Q: The target is a thioredoxin fold domain-containing protein from Flavobacteriaceae: MSTSRLWKIVISLCVLCALSFAPHKDLDSKYTLILFEGSDWCMNCIRFEKNVLSSTYVKYFFSQEDIEVERIDFPQKKKLKQEIKDYNAKVAEEYDFKGIFPTILLINNSTDKVITLEYHDQSPADFVSQIKSNLSK

The starting nanobody, numbered sequentially along its chain, is: QLQLVESGGGLVQAGGSLRLSCTASGRTLTMGWFRQGPGKEREFVALIRWSIGFTYYADSVKGRFTISRDNAKNTLYLQMNSLKSEDTAVYYCAATSLMTIQAERYQYWGKGTRVTVSS

Modelled complex:
């Protein structure tokens, strides 16, 4: 076996080892934003979705801060499967949801700290500033 | 890539018990079990969001199945008691960062482990 073949085999094994040490993408987002909403009747929820969550500025910020949005919807016109309705009610119970629409909770997934965020028709930038203020604490 | 590997499936008599395991190669927030019986759609079985201790079960398995997680081993368990022929299925471990019972919202899936419940 020539020394050049041994060297090529060693280099190939080192490349494979380097690929094996490539970082795994964890599913753990840093934050979860839970939105309790009424997607087809709650006007504040509709404006929040349209003006804030759909904003390119907010989407970029959420991507950078590793914030994932989970919507817990209580529609009045749209039909949900019974199992989804029952699950949404259980999540509402877990977070002591008071039936105020929208309710926006920011959860730190490493500490389980829950922060209530407020929406009062502020701009996307003002909403992001509220989040930044809470993340700095 | 997060990898999920199930084990513990097999043949069991009705009324018996079986424990499924799923080992994850990385950190997760929500883990769940889904199953697909012969000629059926994949259905939700149970989930755990371990950071807050939240668990949820499909009505068909409530009181018979228990989901748990060993954080030190990155391992999800499904203890299945009082097994019925209706529980015959391929059981899948799945993971997501979301809180959901909807299979299409789970990003990572194991290959599945077969459970057969005989009379």
């Amino acid at each position: 076996m020539s020394t050049s073949r041994l060297w090529k085999i060693v280099i190939s094994l080192c490349v494979l080892c380097a690929l094996s040490f490539a970082p795994h993408k964890d599913l753990d987002s840093k934050y979860t934003l839970i939105l309790f909403e009424g997607s087809d009747w709650c006007m504040n929820c509709i404006r929040f979705e349209k003006n804030v969550l759909s904003s390119t500025y907010v989407k970029y910020f959420f991507s950078q801060e590793d914030i994932e949005v989970e919507r817990i919807d209580f529609p009045q016109k749209k039909k949900l499967k019974q199992e989804i309705k029952d699950y949404n009610a259980k999540v509402a119970e877990e977070y002591d949801f008071k039936g105020i629409f929208p309710t926006i909770l920011l959860i730190n997934n490493s500490t389980d700290k829950v922060i209530t965020l407020e929406y009062h028709d502020q701009s996307p930038a003002d909403f992001v500033s509220q989040i930044k203020s809470n993340l700095s604490k | 890539q997060l990898q999920l590997v199930e084990s513990g499936g097999g043949l069991v008599q009705a009324g018996g018990s079986l424990r499924l395991s799923c080992t994850a190669s990385g950190r997760t927030l929500t883990m769940g079990w889904f199953r697909q019986g012969p000629g059926k759609e994949r259905e939700f079985v149970a989930l755990i969001r371990w950071s807050i201790g939240f668990t949820y079960y499909a009505d068909s398995v409530k009181g018979r199945f228990t989901i748990s997680r060993d954080n030190a081993k990155n391992t999800l368990y499904l203890q299945m008691n009082s097994l019925k022929s209706e529980d015959t299925a391929v059981y899948y471990c799945a993971a997501t960062s979301l809180m959901t019972i909807q299979a299409e919202r789970y990003q990572y899936w194991g290959k599945g482990t077969r459970v057969t419940v005989s009379s």

A: All structures and binding effects discussed here are computed, not measured.

Q: The first candidate changes the nanobody's serine 51 to asparagine and glutamine 102 to glutamate. The serine hydrogen-bonds to target Asp112, and the glutamine rests against target Ile84. What happens?

A: Predicted affinity rises, and this becomes the reference, the design that mutations build on and are compared with. Asn51 bonds to the backbone of target Asn109 instead, while Glu102 stays against Ile84. These contacts don't reveal which mutation helps.

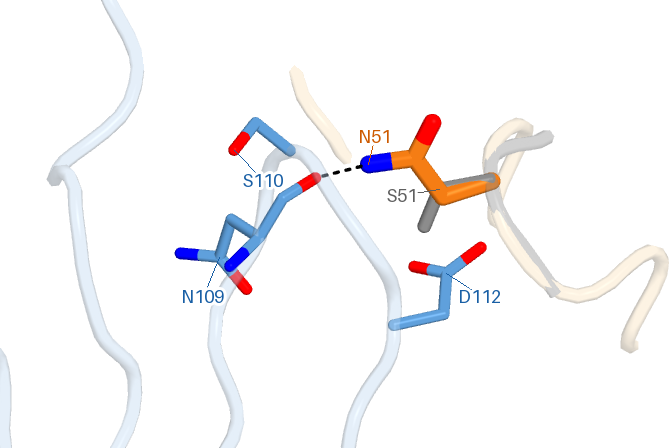
Serine 51 to asparagine, with the old side chain gray, the new one orange, and target Asn109, Ser110 and Asp112 blue. Throughout, dashed lines are the polar contacts of just the one model drawn; the description keeps to bonds found in a majority of the models.

Q: What about arginine 49 to phenylalanine with isoleucine 101 to valine? The arginine hydrogen-bonds to target Thr32, and the isoleucine lies against Glu83, Ile84 and Tyr87 on a target helix.

A: This candidate is far less likely to bind, by the model. The nanobody sits differently, with Phe49 against target Phe74 and Phe97, and Val101 grazing target Glu93. Losing a polar anchor while shrinking a hydrophobic contact may undermine the original arrangement.

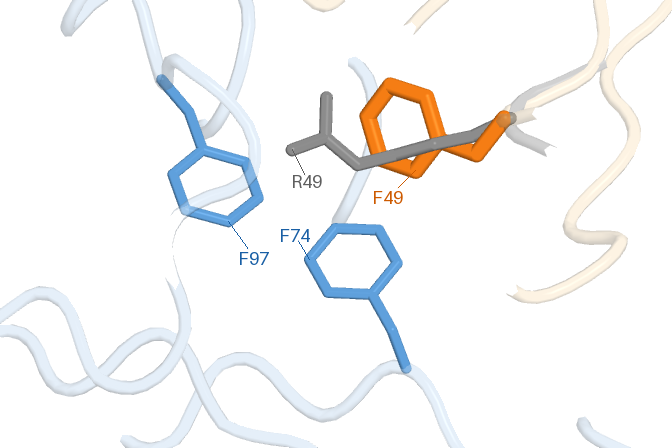
Arginine 49 to phenylalanine, overlaid in the candidate's pose, with target Phe74 and Phe97.

Q: And methionine 99 to tryptophan with isoleucine 101 to proline? The isoleucine has those same helix contacts. The methionine touches target Glu70, Val91 and Tyr95, and its backbone bonds to Glu70.

A: Predicted affinity falls sharply. Trp99 adds target Ile34 and Tyr87, and Pro101 keeps its predecessor's neighbors. However, binder Ser97, Thr100 and Arg105 lose their bonds to target Glu68, Tyr87 and Glu70, respectively. Proline's rigidity may distort the loop.

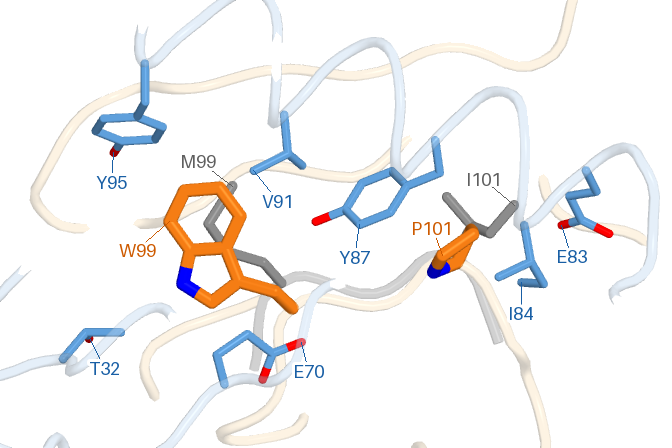
Methionine 99 to tryptophan and isoleucine 101 to proline, with target Glu70, Ile84, Tyr87 and Tyr95.

Q: Suppose methionine 99 to tryptophan comes with glycine 26 to glutamate, where the glycine has no lasting target contact?

A: That is a better predicted binder and the new reference. Glu26 makes no steady contact either, but Trp99 keeps methionine's partners and reaches target Ile34, plausibly filling a hydrophobic patch more fully. Binder Ile52 also gains target Glu94, while binder Arg49 loses its bond to Thr32.

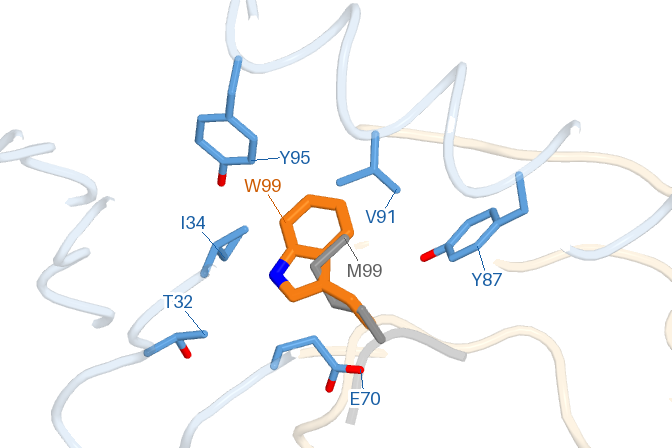
Methionine 99 to tryptophan, with target Ile34, Glu70, Val91 and Tyr95.

Q: How do threonine 96 to tyrosine and threonine 100 to phenylalanine fare? Thr96 has no steady partner, and Thr100's backbone bonds to target Tyr87.

A: The pair is predicted to be very harmful. No reliable bound arrangement emerges, so there are no contacts to interpret. Two aromatic rings may crowd the loop.

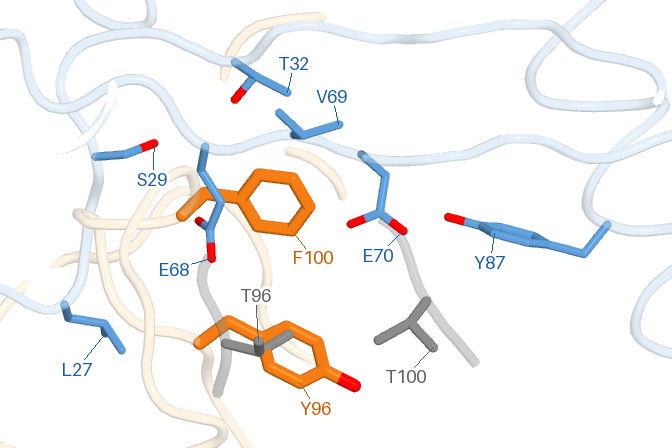
Threonine 96 to tyrosine and threonine 100 to phenylalanine, overlaid on the reference pose, with target Glu68, Glu70 and Tyr87.

Q: What of leucine 29 to lysine and serine 97 to arginine? The leucine touches target Asp28 and Asn109, while the serine touches Asp28 and hydrogen-bonds to target Glu68.

A: This is a poorer predicted binder. Lys29 bonds to target Thr32 and Arg97 forms a salt bridge with Glu68, but binder positions 29 and 51 lose Asn109, and Ile52 loses target Asp112. The new charge pairing seemingly cannot repay those losses.

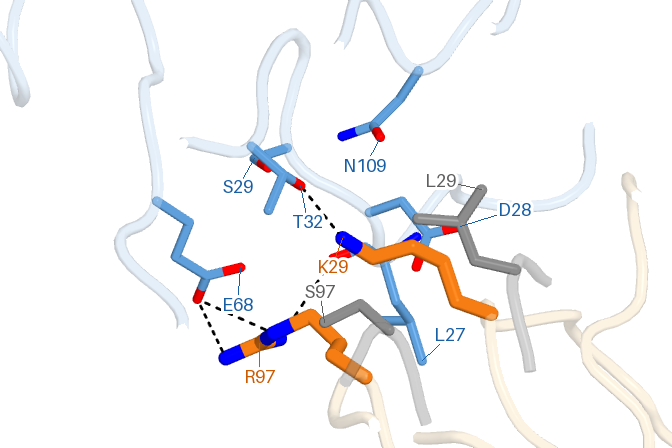
Leucine 29 to lysine and serine 97 to arginine, with target Asp28, Thr32, Glu68 and Asn109.

Q: Next come phenylalanine 54 to arginine and arginine 105 to tyrosine. The phenylalanine lies against target Tyr87, Lys90 and Glu94, and Arg105 forms a salt bridge with target Glu70. What follows?

A: Binding becomes far less likely, by the model, with no dependable placement. Removing both a ring from the helix and a charge pair from the strand probably costs too much.

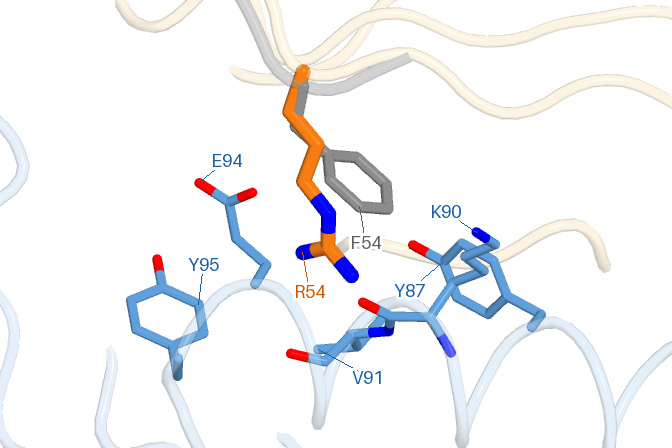
Phenylalanine 54 to arginine, overlaid on the reference pose, with target Tyr87, Lys90 and Glu94.

Q: And threonine 28 to serine with tryptophan 99 to proline? The threonine touches target Leu27 and bonds to Asp28; the tryptophan covers target Ile34, Glu70, Val91 and Tyr95.

A: Predicted affinity drops steeply, and the complex is uncertain. Proline lacks both the broad ring and a backbone hydrogen to donate, making it the likelier cause.

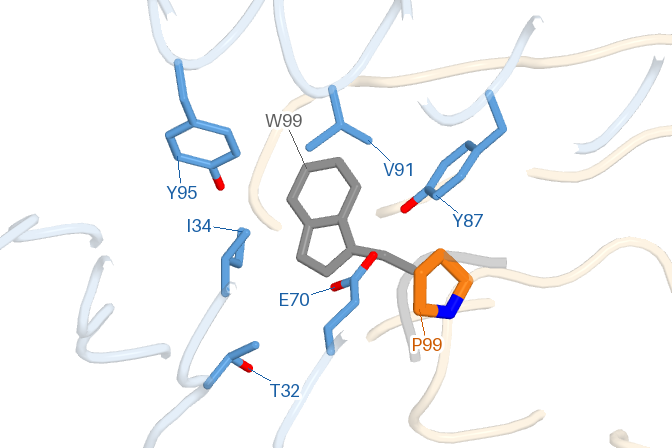
Tryptophan 99 to proline, with target Ile34, Glu70, Val91 and Tyr95.

Q: What if threonine 28 to serine instead accompanies glutamate 26 to glycine, at a position with no steady contact?

A: The pair is predicted to be harmless but no improvement, so the reference stays. Ser28 only brushes target Asp28, and Gly26 has no steady partner. This suggests that position 99 drives the outcomes when it changes alongside 26 or 28.

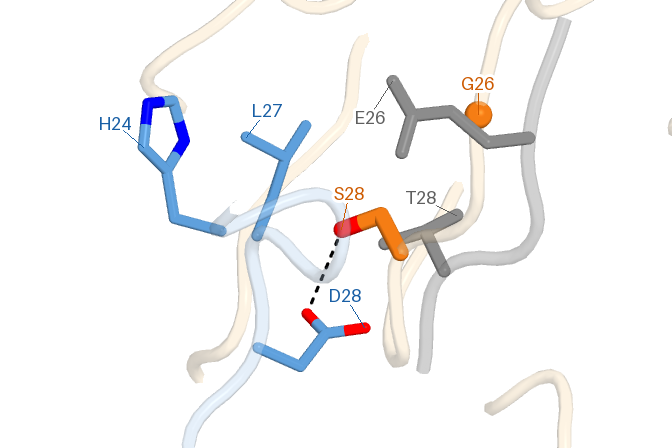
Threonine 28 to serine and glutamate 26 to glycine, with target His24, Leu27 and Asp28.

Q: How about threonine 96 to valine and leucine 98 to tyrosine? Only the leucine steadily touches the target, at Glu68.

A: The result is a much poorer predicted binder that cannot be placed with confidence. Tyrosine may be too bulky here, or Thr96's hydroxyl may support the loop.

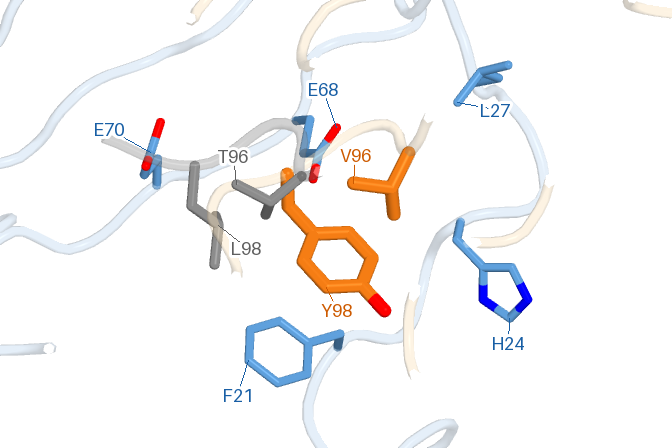
Leucine 98 to tyrosine and threonine 96 to valine, with target Leu27, Glu68 and Glu70.

Q: Consider leucine 47 to valine with phenylalanine 54 to histidine. Both old residues touch target Tyr87, and the phenylalanine also meets Lys90 and Glu94. What is the effect?

A: By the model, binding is much less likely, with no trustworthy arrangement. A shorter side chain and a more polar ring may cover the helix poorly.

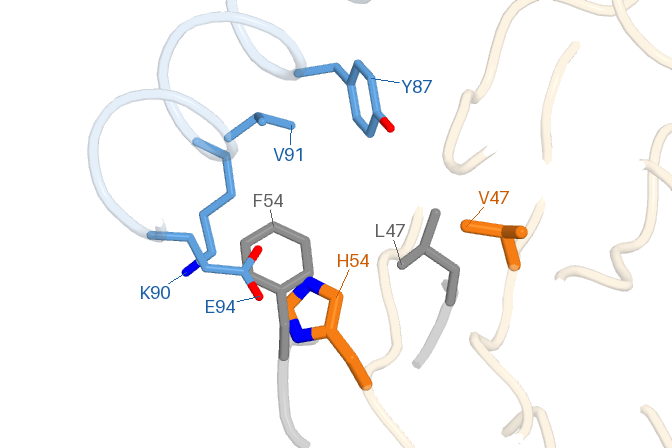
Phenylalanine 54 to histidine and leucine 47 to valine, with target Tyr87, Lys90, Val91 and Glu94.

Q: What comes of returning tryptophan 99 to methionine and glutamate 102 to glutamine? The tryptophan occupies the patch around target Ile34, and the glutamate touches target Ile84.

A: Predicted affinity falls. Gln102 still meets Ile84, while Met99 keeps target Val91 and Tyr95 but loses Ile34 and Glu70. This fits a preference for the larger ring, though Glu102 may contribute.

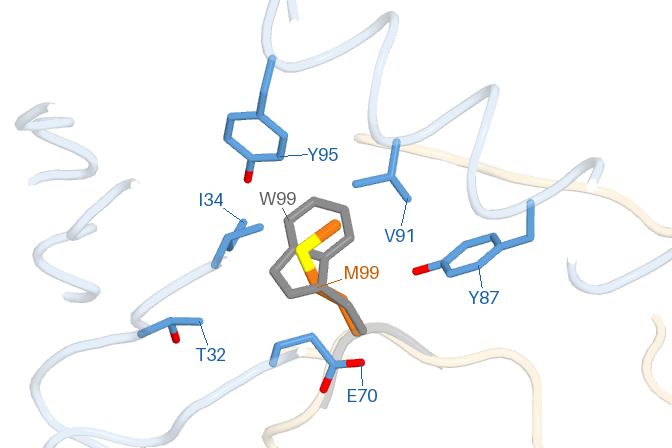
Tryptophan 99 to methionine, with target Ile34, Glu70, Val91 and Tyr95.

Q: And arginine 105 to lysine with tyrosine 108 to threonine? The arginine pairs with target Glu70, and the tyrosine leans on target Leu27.

A: Together they are predicted to be harmful. Lys105 loses the salt bridge despite keeping the charge, and Thr108 scarcely reaches Leu27. Reach may matter at both sites.

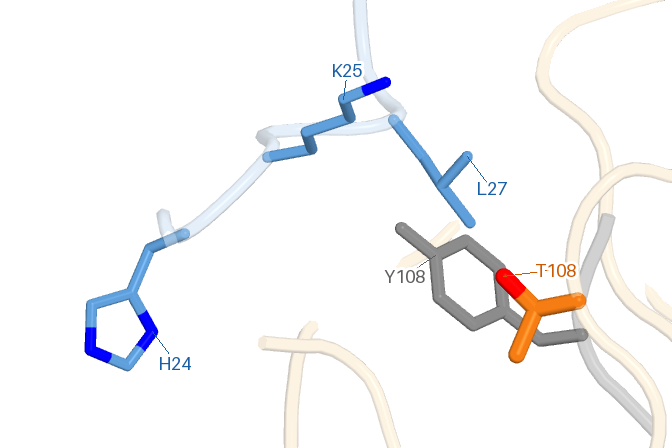
Tyrosine 108 to threonine, with target His24, Lys25 and Leu27.

Q: What about phenylalanine 54 to asparagine and isoleucine 101 to leucine? Both old residues sit against the target helix around Tyr87.

A: This is a far poorer predicted binder, without a convincing bound structure. Every candidate replacing Phe54 fares badly, suggesting that its ring matters, although each carries a second mutation.

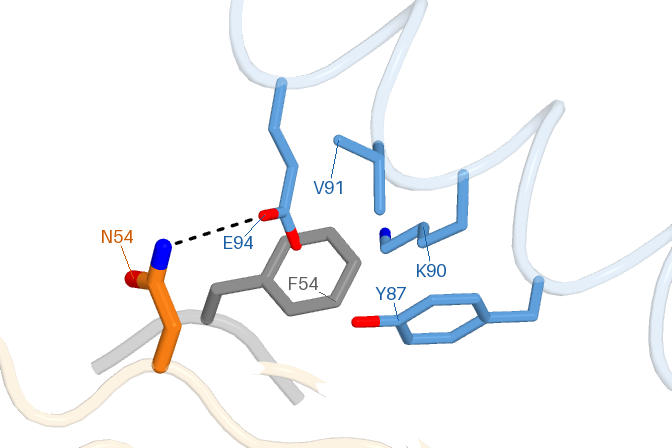
Phenylalanine 54 to asparagine, with target Tyr87, Lys90, Val91 and Glu94.

Q: How do threonine 28 to isoleucine and isoleucine 52 to histidine compare? Thr28 contacts target Leu27 and Asp28, and Ile52 touches target Glu94 and Asp112.

A: Predicted affinity is about unchanged, and the reference stays. Ile28 gives up the hydrogen bond to Asp28, while His52 adds one to Glu94. The effects may cancel, or both may be small.

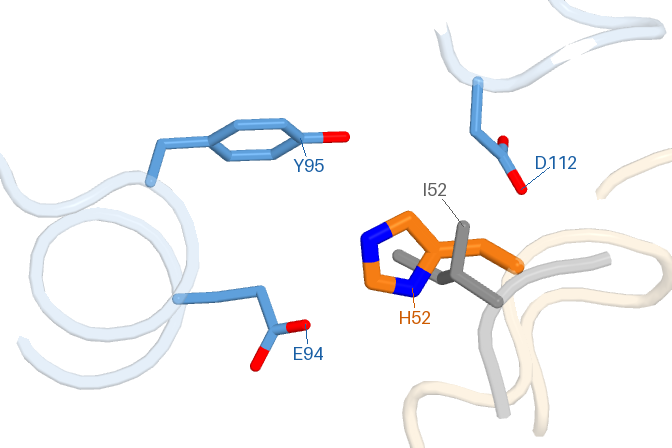
Isoleucine 52 to histidine, with target Glu94, Tyr95 and Asp112.

Q: And asparagine 51 to serine with leucine 98 to glycine? The asparagine bonds to the backbone of target Asn109, and the leucine touches target Glu68.

A: Predicted affinity rises greatly, making this the reference. Ser51 regains target Asp112, while Gly98 only skims Glu68 and Glu70. Binder Tyr56, Ser97 and Gln107 gain target Asp86, Leu27 and Lys25, respectively, though binder Leu2 loses Leu27 and Leu29 loses its backbone bond to target Asp28. Glycine may let the loop settle more comfortably, but its effect is not isolated.

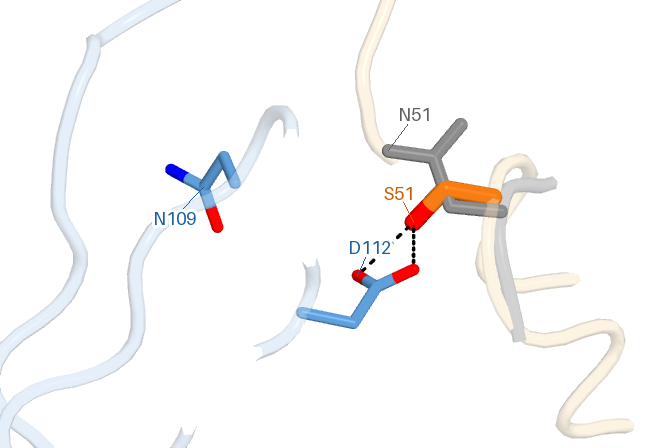
Asparagine 51 to serine, with target Asn109 and Asp112.

Q: Which design is best overall?

A: That last candidate, a far better predicted binder than the start, from which it differs by Glu26, Gly98, Trp99 and Glu102: QLQLVESGGGLVQAGGSLRLSCTASERTLTMGWFRQGPGKEREFVALIRWSIGFTYYADSVKGRFTISRDNAKNTLYLQMNSLKSEDTAVYYCAATSGWTIEAERYQYWGKGTRVTVSS

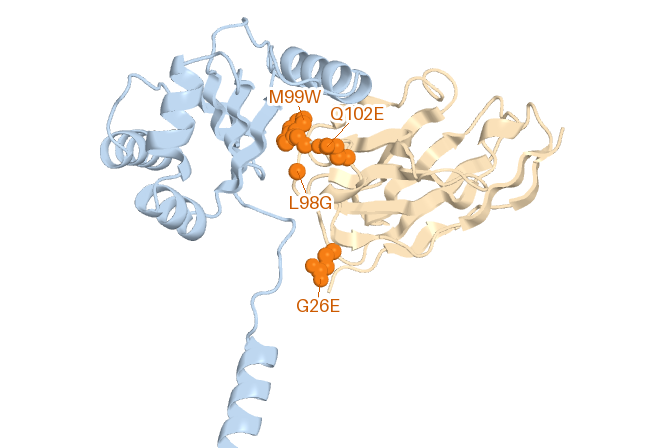
The final complex, with the target pale blue, the binder pale orange and side chains that differ from the start as orange spheres.

Q: What does this target want from a binder?

A: The predictions favor hydrophobic and aromatic cover for the target helix around Tyr87, supplied by binder Leu47, Phe54, Tyr56 and Ile101, with a large ring at 99 reaching target Ile34, Val91 and Tyr95. They favor polar partners on the target's strands: binder Arg49 for Thr32, Ser51 for Asp112, Ser97 for Glu68 and Arg105 for Glu70. Binder Tyr108 covers target Leu27, and binder positions 26 and 28 appear tolerant.

With the caution that mutations come in pairs, the predictions favor keeping 98 small and avoiding proline at 99 or 101, aromatic bulk at 96, 98 or 100, and polar replacements for Phe54.